Our target was an anti-anti-sigma regulatory factor from Actinomycetospora, possibly a single domain of it. The site was a helical stretch with an exposed hydrophobic patch, flanked by charged residues and running into a loop.

Target sequence: MDVEATPAEAVETGNLEQRRRVATAEAVDEALAGARSGRPVVAVRRFGEGALVVALGGHVDHATVRHVEAVLRNLHHLASRHLVVDLTAVRRCDVGLARVLGHARIRCLVDDAAVTVQNLPDELRGEYGHQIGRPASTP

Starting nanobody, numbered sequentially along its chain: EVQLVESGGGLVQPGGSLRLSCVGSGRSLSTYATGWYRQAPGQEPEFLARIRTSGRIKYADSVKGRFTISRDLAKSTVYLQMDYLKPEDTAVYYCNALNVETASEAWGQGTQVTVSS

The two are predicted to dock like this:
């Protein structure tokens, strides 16, 4: 059954179909708590109509970044109003994450959806800023 | 990178119409989702309309039925036809272009629209 397993187990290996089935708030919080050990976590949660939260945790290596890219592309339709990417539990991350987040932001802007990236790690600040330019550069 | 230049702003009476133009240069607009925003003094920028690369269009609820976005790719130009203008439409209007594949965003310098009797 696609999501009977806890979201932490569903996120580990080969569970992209299960990631399409949004976990409960409690399961997401529990998965993020587990990420303190460094194990990569990608957790997805829906809020109401058109809001999607993607929380990352642990050591987000190159392979995990590729999974995040796929999740953001495949679930984009669920973020019709707002995408939140929560990086609070990230311990380390491949700099390629900055490019993936930049592309996700532009996809959202095309649909006039809001984007929030919470707790952006210092190692991504320059590269992510470079990918998105100035958020309010013209107005 | 694409460069955008808006024109067509000005002073207009309530109930009147204006057509804004945004000319893109440096790159073809065919790979960009292009759109319009406006900003009144002391307010956050407000999304108005966008044409995706596919040609699909979205409008903000606040301007549906009054504003029409269109484009002429051969002229590298995006237009915003604004009808039934109200004093509340007074703002600087900005053209915006987005390319998802390159994660790029470009803005024009803006054109002032003032709706006043």
């Amino acid at each position: 059954m696609d999501v009977e397993a806890t979201p932490a187990e569903a996120v580990e290996t080969g569970n992209l179909e299960q990631r399409r089935r949004v976990a409960t708030a409690e399961a997401v919080d529990e998965a993020l708590a587990g990420a303190r050990s460094g194990r990569p976590v990608v957790a997805v949660r829906r809020f109401g109509e058109g809001a999607l939260v993607v929380a990352l945790g642990g050591h987000v290596d190159h392979a995990t970044v590729r999974h995040v890219e796929a999740v953001l592309r495949n679930l984009h339709h669920l973020a019709s109003r707002h995408l939140v990417v929560d990086l609070t539990a990230v311990r380390r991350c491949d700099v390629g994450l900055a490019r993936v987040l930049g592309h996700a932001r532009i996809r959202c802007l095309v649909d006039d959806a809001a984007v929030t990236v919470q707790n952006l790690p210092d190692e991504l600040r320059g590269e992510y800023g470079h990918q998105i330019g100035r958020p309010a550069s013209t107005p | 990178e694409v460069q955008l230049v808006e024109s067509g702003g000005g002073l207009v009476q309530p109930g009147g119409s204006l057509r804004l133009s945004c000319v893109g240069s440096g790159r073809s607009l065919s790979t960009y989702a292009t759109g319009w925003y406006r900003q009144a003094p002391g307010q956050e920028p407000e999304f108005l309309a966008r044409i995706r690369t596919s040609g699909r269009i979205k409008y903000a609820d606040s301007v549906k039925g009054r504003f029409t976005i269109s484009r002429d790719l051969a002229k590298s130009t995006v237009y915003l036809q604004m009808d039934y203008l109200k004093p509340e439409d007074t703002a600087v209007y900005y053209c915006n272009a987005l390319n998802v594949e390159t994660a790029s965003e470009a803005w024009g310098q803006g054109t002032q629209v003032t709706v006043s009797s």

At the outset, the binder's CDR3 lay against target I106, L109 and V110, with target H103, R105 and R107 alongside. CDR2 reached the target's acidic pair, D111 and D112. Every structure and change in binding here was computed rather than measured. Each variant was made from the reference, the best design so far, and swaps always name binder residues.

## Variant 1

We began with L98I, E101D and S104R in CDR3. L98 packed on target I106, L109 and V110, while E101 grazed target H103 and S104 grazed target I106.

The predicted interaction suffered badly, and no reliable pose emerged. Isoleucine branches nearer the backbone than leucine and may have fitted the patch poorly, though the other swaps could share the blame.

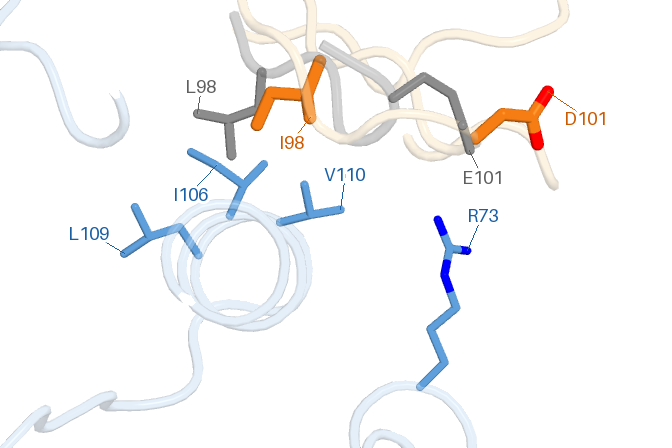
L98I and E101D near target I106, L109 and V110, with old side chains gray, new ones orange and target residues blue. Dashes in these pictures mark polar contacts in a single prediction; only those that persist from model to model count as bonds in the text.

## Variant 2

Next came R50P, T102Y and A103P. R50 rested on target V110, A103 on target H103, and T102 only brushed that histidine.

This variant was predicted to lose a great deal of affinity, and its position was uncertain. Proline restricts the backbone, so introducing two may have distorted the binding surface.

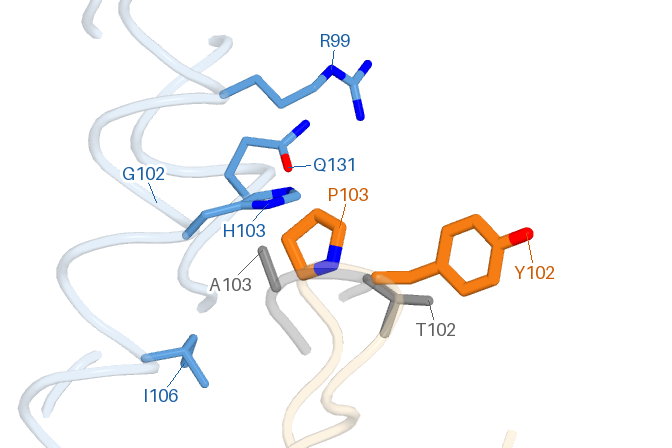
A103P and T102Y, overlaid on the reference pose, near target H103 and I106.

## Variant 3

Here we had R52K, L98S, N99Q and A103P. R52 packed on target V110 and formed a salt bridge with target D111. L98 covered the patch, N99 skimmed target I106, and A103 met target H103.

The prediction put this binder far looser than the reference, with no settled pose. A small, polar serine at 98 would leave the patch poorly covered, a likelier cost than the charge-preserving R52K.

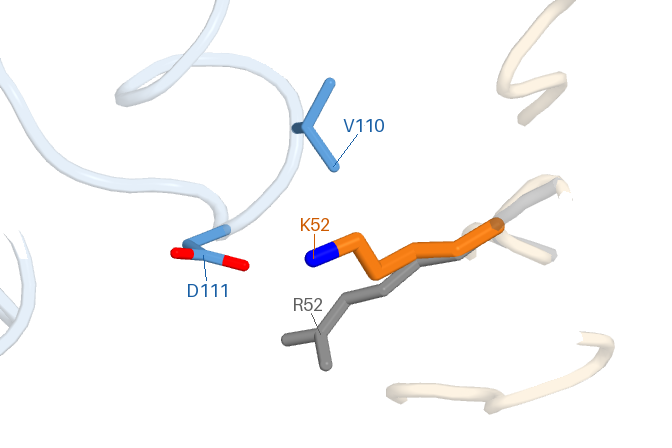
R52K, overlaid on the reference pose, near target V110 and D111.

## Variant 4

The swaps were R50G, V100D, T102I and S104A. R50 touched target V110. V100 packed on target I106 and R107 and made a backbone hydrogen bond to target H103. T102 and S104 were marginal contacts.

The modelled interaction suffered heavily, and the binder could not be placed reliably. Aspartate at 100 would put a charge against hydrophobic surface, and glycine at 50 would remove packing altogether.

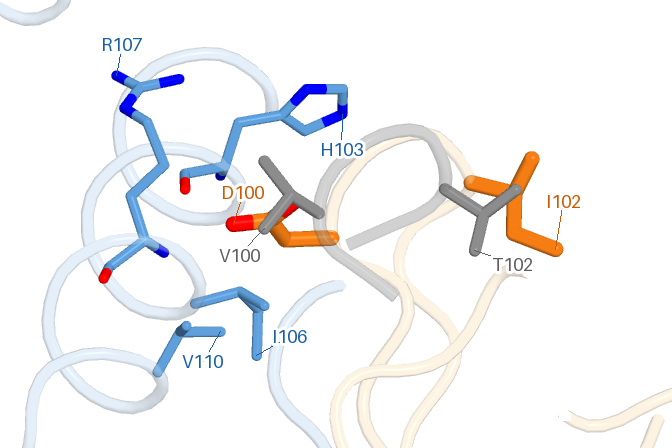
V100D and T102I, overlaid on the reference pose, near target H103, I106 and R107.

## Variant 5

Then came R52K, R56K, K58H and A103M. R52 paired with target D111, while K58 hydrogen-bonded to that residue's backbone and packed on target D112. R56 had no steady contact, and A103 touched target H103.

This variant gained greatly in predicted affinity and became the reference.

The pose shifted. K52 now formed its salt bridge with target D112, H58 packed on the same aspartate, and M103 reached both target H103 and I106. Binder V100 moved onto target V110, E105 packed on target I132, and framework W107 hydrogen-bonded to the I132 backbone. Binder A33, F47 and R50 lost their packing. Methionine's longer reach plausibly helped, but no swap was tested alone.

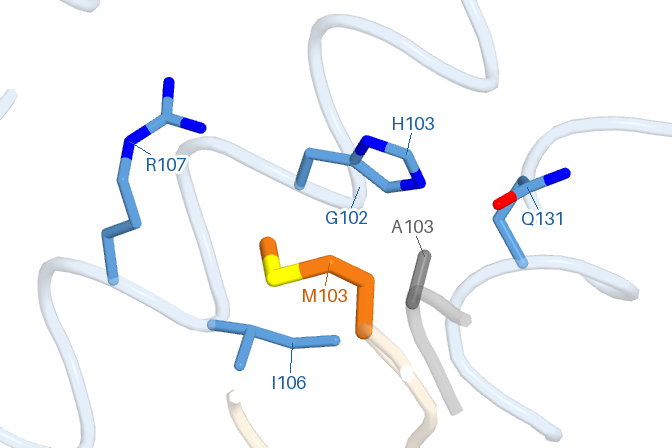
A103M beside target H103, I106 and R107.

## Variant 6

We moved to A33V, M103F and S104T. A33, in CDR1, hardly reached target V110, M103 lay on target H103 and I106, and S104 grazed I106.

Binding was expected to be much looser than the reference's. V33 did pack on target V110, F103 added target R107, and R50 gained a salt bridge to target D112, but L98 lost target V110. Perhaps the rigid ring disturbed the central packing, outweighing those additions.

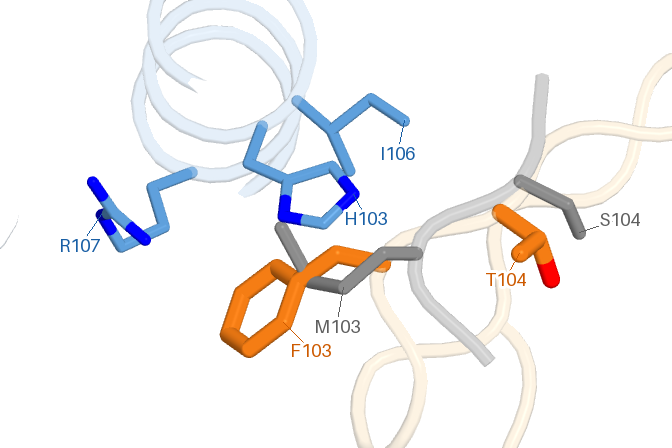
M103F and S104T near target H103, I106 and R107.

## Variant 7

This variant carried K52P, S104Y and E105D. K52 paired with target D112 and S104 skimmed target I106. Binder E105 formed a salt bridge with target R105 and packed on target I106 and I132.

The computed interaction suffered severely, leaving no trustworthy pose. Both salt bridges were probably at risk: proline has no charge, and aspartate keeps the charge with less reach.

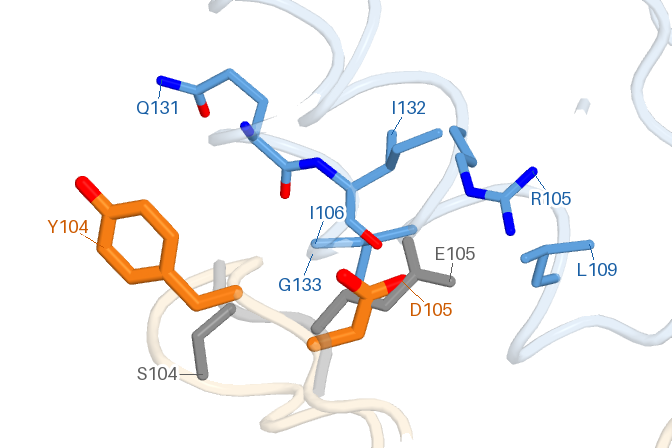
E105D and S104Y, overlaid on the reference pose, near target R105, I106 and I132.

## Variant 8

Next were A33Q, K52W, V100F and E105R. A33 grazed target V110 and V100 packed on it, while K52 and E105 held the salt bridges.

Predicted affinity fell sharply, and the pose was unresolved. An arginine facing target R105 would turn attraction into repulsion, and tryptophan could not supply the charge that suited target D112.

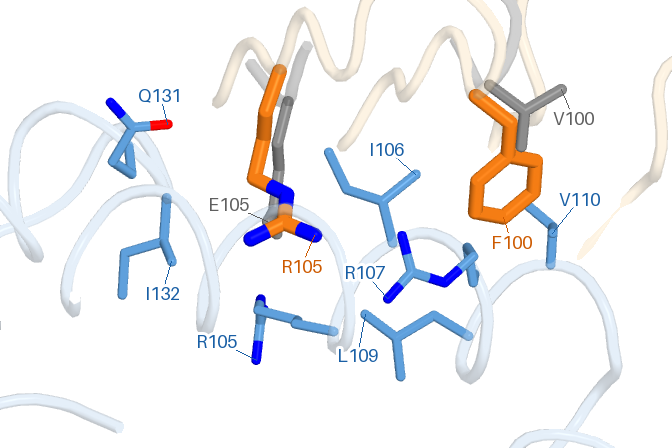
E105R and V100F, overlaid on the reference pose, near target R105, I106 and V110.

## Variant 9

V100L, S104N and E105S all fell in CDR3. V100 sat on target V110, S104 brushed target I106, and E105 paired with target R105.

This binder was modelled as far looser than the reference, without a dependable pose. Leucine kept position 100 hydrophobic, so the short, neutral serine at 105 seemed the stronger suspect.

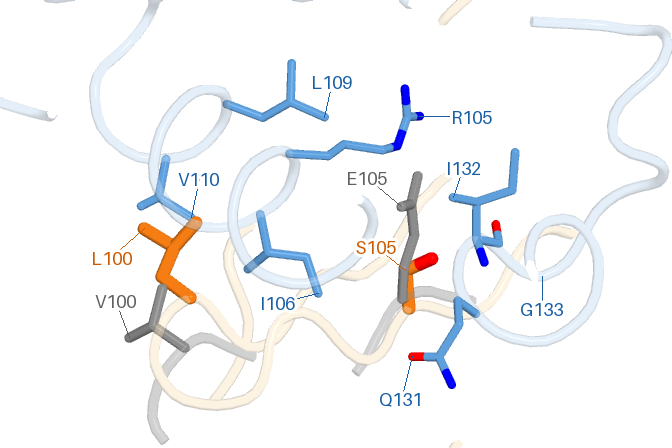
E105S and V100L, overlaid on the reference pose, near target R105, V110 and I132.

## Variant 10

Then we had A33Y, N99S and S104T. All three old residues made only glancing contact, A33 with target V110 and the others with target I106.

The predicted interaction benefited, and this became the reference. Y33 packed on target V110, while S99 and T104 stayed marginal. The tyrosine plausibly covered surface that alanine could not reach. Still, valine had touched V110 too in variant 6, so contact alone was no guarantee.

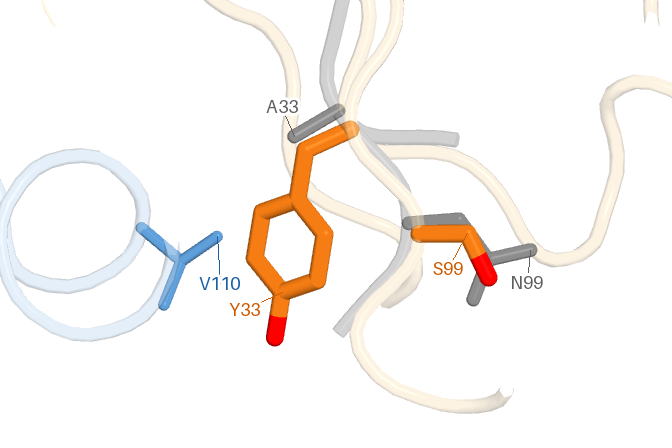
A33Y and N99S, with target V110.

## Variant 11

The swaps were Y33F, K52F, S99G and T104L. Y33 packed on target V110, K52 paired with target D112, and S99 and T104 skimmed target I106.

The variant was predicted to lose much of its affinity, and no clear pose formed. Phenylalanine at 52 removed the aspartate's charged partner, a likely cost that obscured whether Y33 needed its hydroxyl.

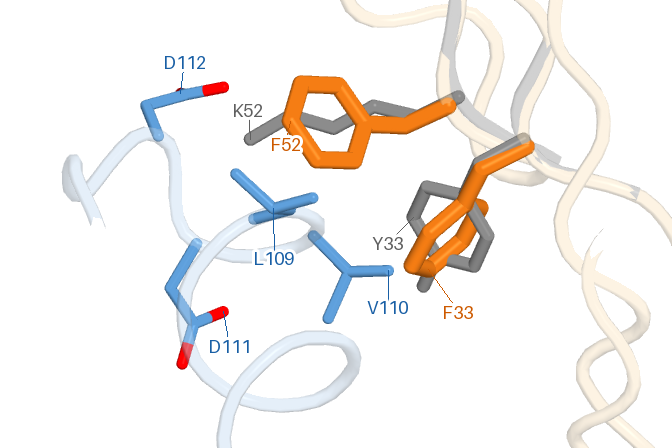
K52F and Y33F, overlaid on the reference pose, near target V110, D111 and D112.

## Variant 12

Y33D, S99P and M103L followed. Y33 lay on target V110, S99 grazed target I106, and M103 spanned target H103 and I106.

Computed binding was far looser than the reference's, and placement was unreliable. Aspartate would be a poor neighbor for target V110, and proline may have bent CDR3.

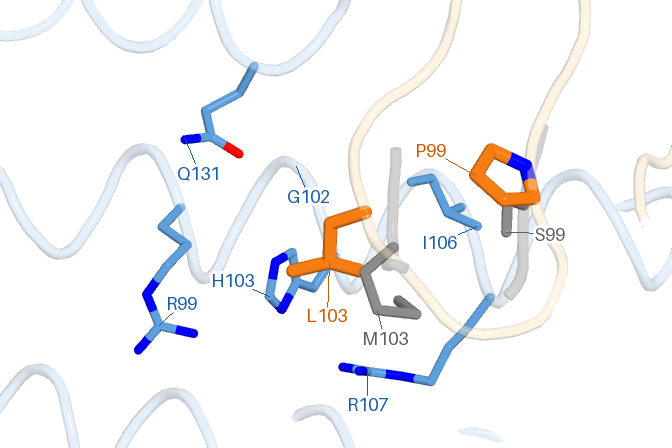
M103L and S99P, overlaid on the reference pose, near target H103 and I106.

## Variant 13

Here came H58L, L98W and E105N. H58 packed on target D112, L98 on the hydrophobic patch, and E105 engaged target R105 and I132.

The modelled interaction suffered greatly, with no convincing pose. Tryptophan may have crowded the patch, while asparagine gave up the charge facing target R105.

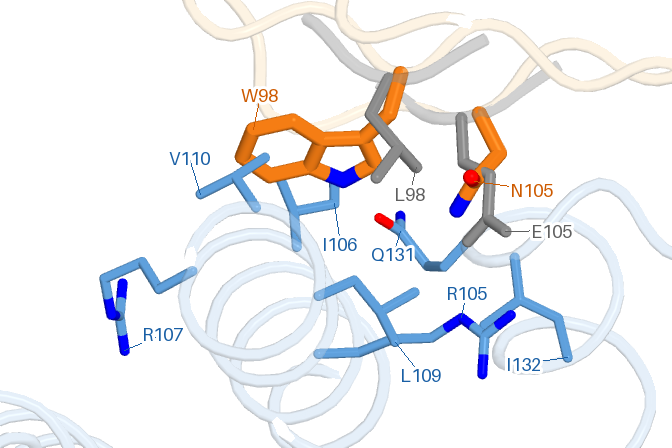
E105N and L98W, overlaid on the reference pose, near target R105, I106, L109 and V110.

## Variant 14

We turned to T34M, V100M and E101R. V100 packed on target V110, whereas T34 and E101 had no steady contact.

The variant gained predicted affinity and became the reference. M100 stayed on target V110, and K52 added a hydrogen bond to that valine's backbone. M34 and R101 still had no steady partner. Flexible methionine may have let the binder settle better, but the contacts did not single out a cause.

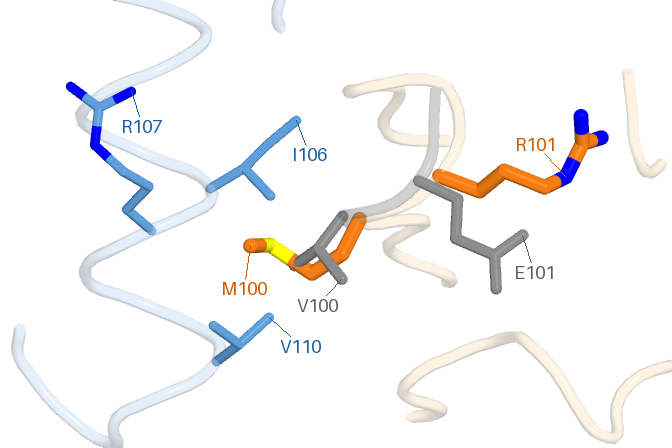
V100M and E101R near target I106, R107 and V110.

## Variant 15

Next came S28P, H58R, M103F and E105N. S28 had no steady contact, H58 lay on target D112, M103 on target H103 and I106, and E105 paired with target R105.

Binding was predicted to be far looser than the reference's, and the pose was undetermined. Any attraction between R58 and target D112 apparently could not offset the other swaps, including the lost charge at 105.

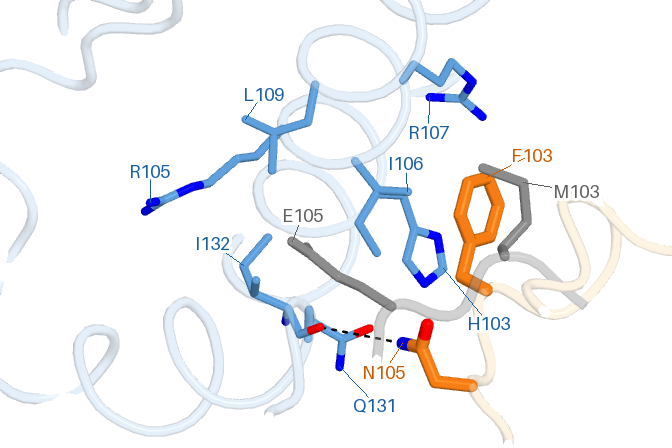
M103F and E105N near target H103, R105 and I106.

## Variant 16

This one combined Y33A, K52R and M103F. Y33 packed on target V110, K52 bonded to target D112 and the V110 backbone, and M103 covered target H103 and I106.

The computed interaction suffered markedly. R52 kept the lysine's bonds and added a salt bridge to target D111, and F103 kept the methionine's partners. Binder M100 gained target I106 and R107, and Y94 met target P135. But A33 scarcely reached target V110, and E105 and W107 both lost target I132. Those losses probably outweighed the additions.

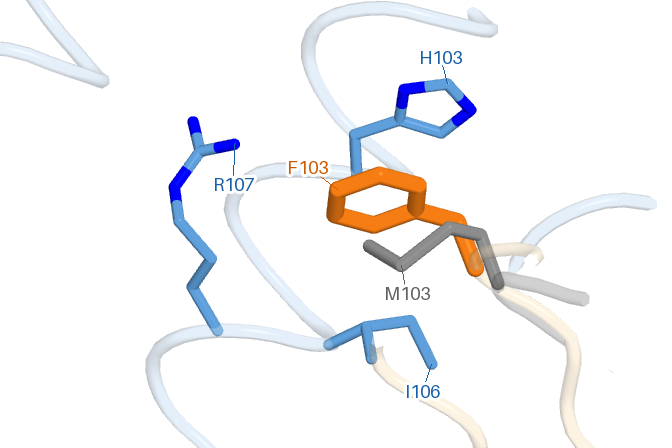
M103F beside target H103, I106 and R107.

## Variant 17

The swaps were R50M, L98V and M103I. R50 by now hydrogen-bonded to the backbone of target L109. L98 packed on target L109 and V110, and M103 on target H103 and I106.

Expected affinity dropped steeply, with no stable placement. Methionine lacks arginine's side-chain hydrogen-bond donors, and the shorter, branched replacements at 98 and 103 may have left gaps.

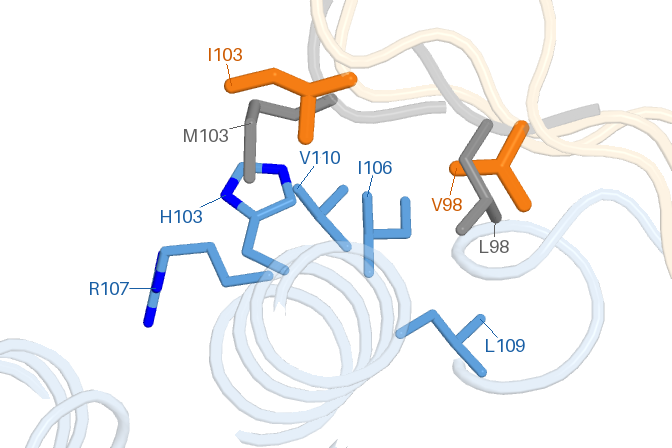
M103I and L98V near target H103, I106, L109 and V110.

## Variant 18

Here we had Y33F, L98G and E105N. Y33 touched target V110, L98 touched target L109 and V110, and E105 engaged target R105 and I132.

The binder was predicted to be much looser than the reference, and no credible pose appeared. Glycine would uncover the patch and asparagine would forfeit the salt bridge, either perhaps enough.

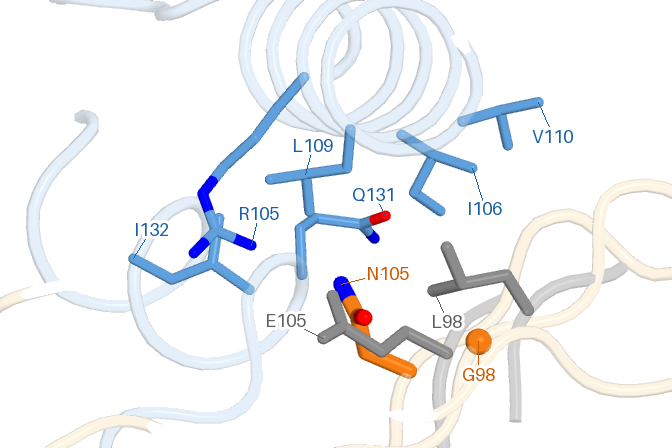
E105N and L98G near target R105, L109 and V110.

## The design and its target

The best design was variant 14, which also carried the swaps of variants 5 and 10. Its modelled interface was confident, and it was predicted to bind far better than the start.

Final sequence: EVQLVESGGGLVQPGGSLRLSCVGSGRSLSTYYMGWYRQAPGQEPEFLARIKTSGKIHYADSVKGRFTISRDLAKSTVYLQMDYLKPEDTAVYYCNALSMRTMTEAWGQGTQVTVSS

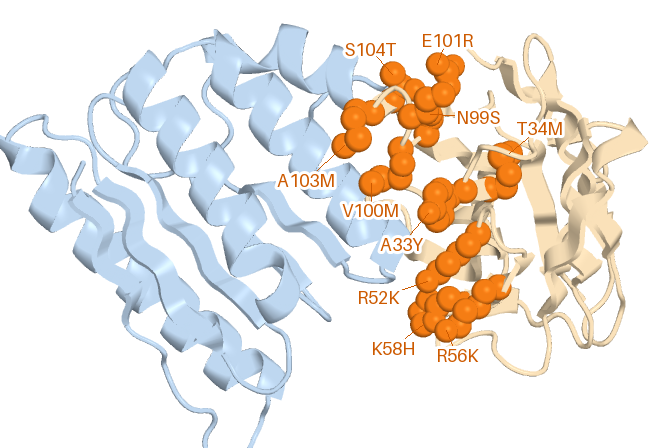
The whole final complex, with the target pale blue, the binder pale orange and side chains that differ from the start as orange spheres.

So what did this target want? The predictions favored hydrophobic cover for its helix: binder L98 on target L109 and V110, Y33 and M100 on V110, and a long, flexible M103 across target H103 and I106.

Around that core they favored matched charges, with binder E105 facing target R105 and K52 facing target D112, where H58 also packed. Binder R50 and K52 hydrogen-bonded to the target's backbone. The framework contributed too, with W107 against target I132, G133 and R134, and P45 on R134.

Because swaps always came in groups, the warnings rested on patterns. Every variant that replaced binder R50, L98 or E105 lost a dependable pose, and every replacement of M103 came with much weaker predicted binding. The predictions argued against prolines in the binding loops, acids against the hydrophobic patch, uncharged residues at 52, and adding contacts at the expense of those already holding the pose.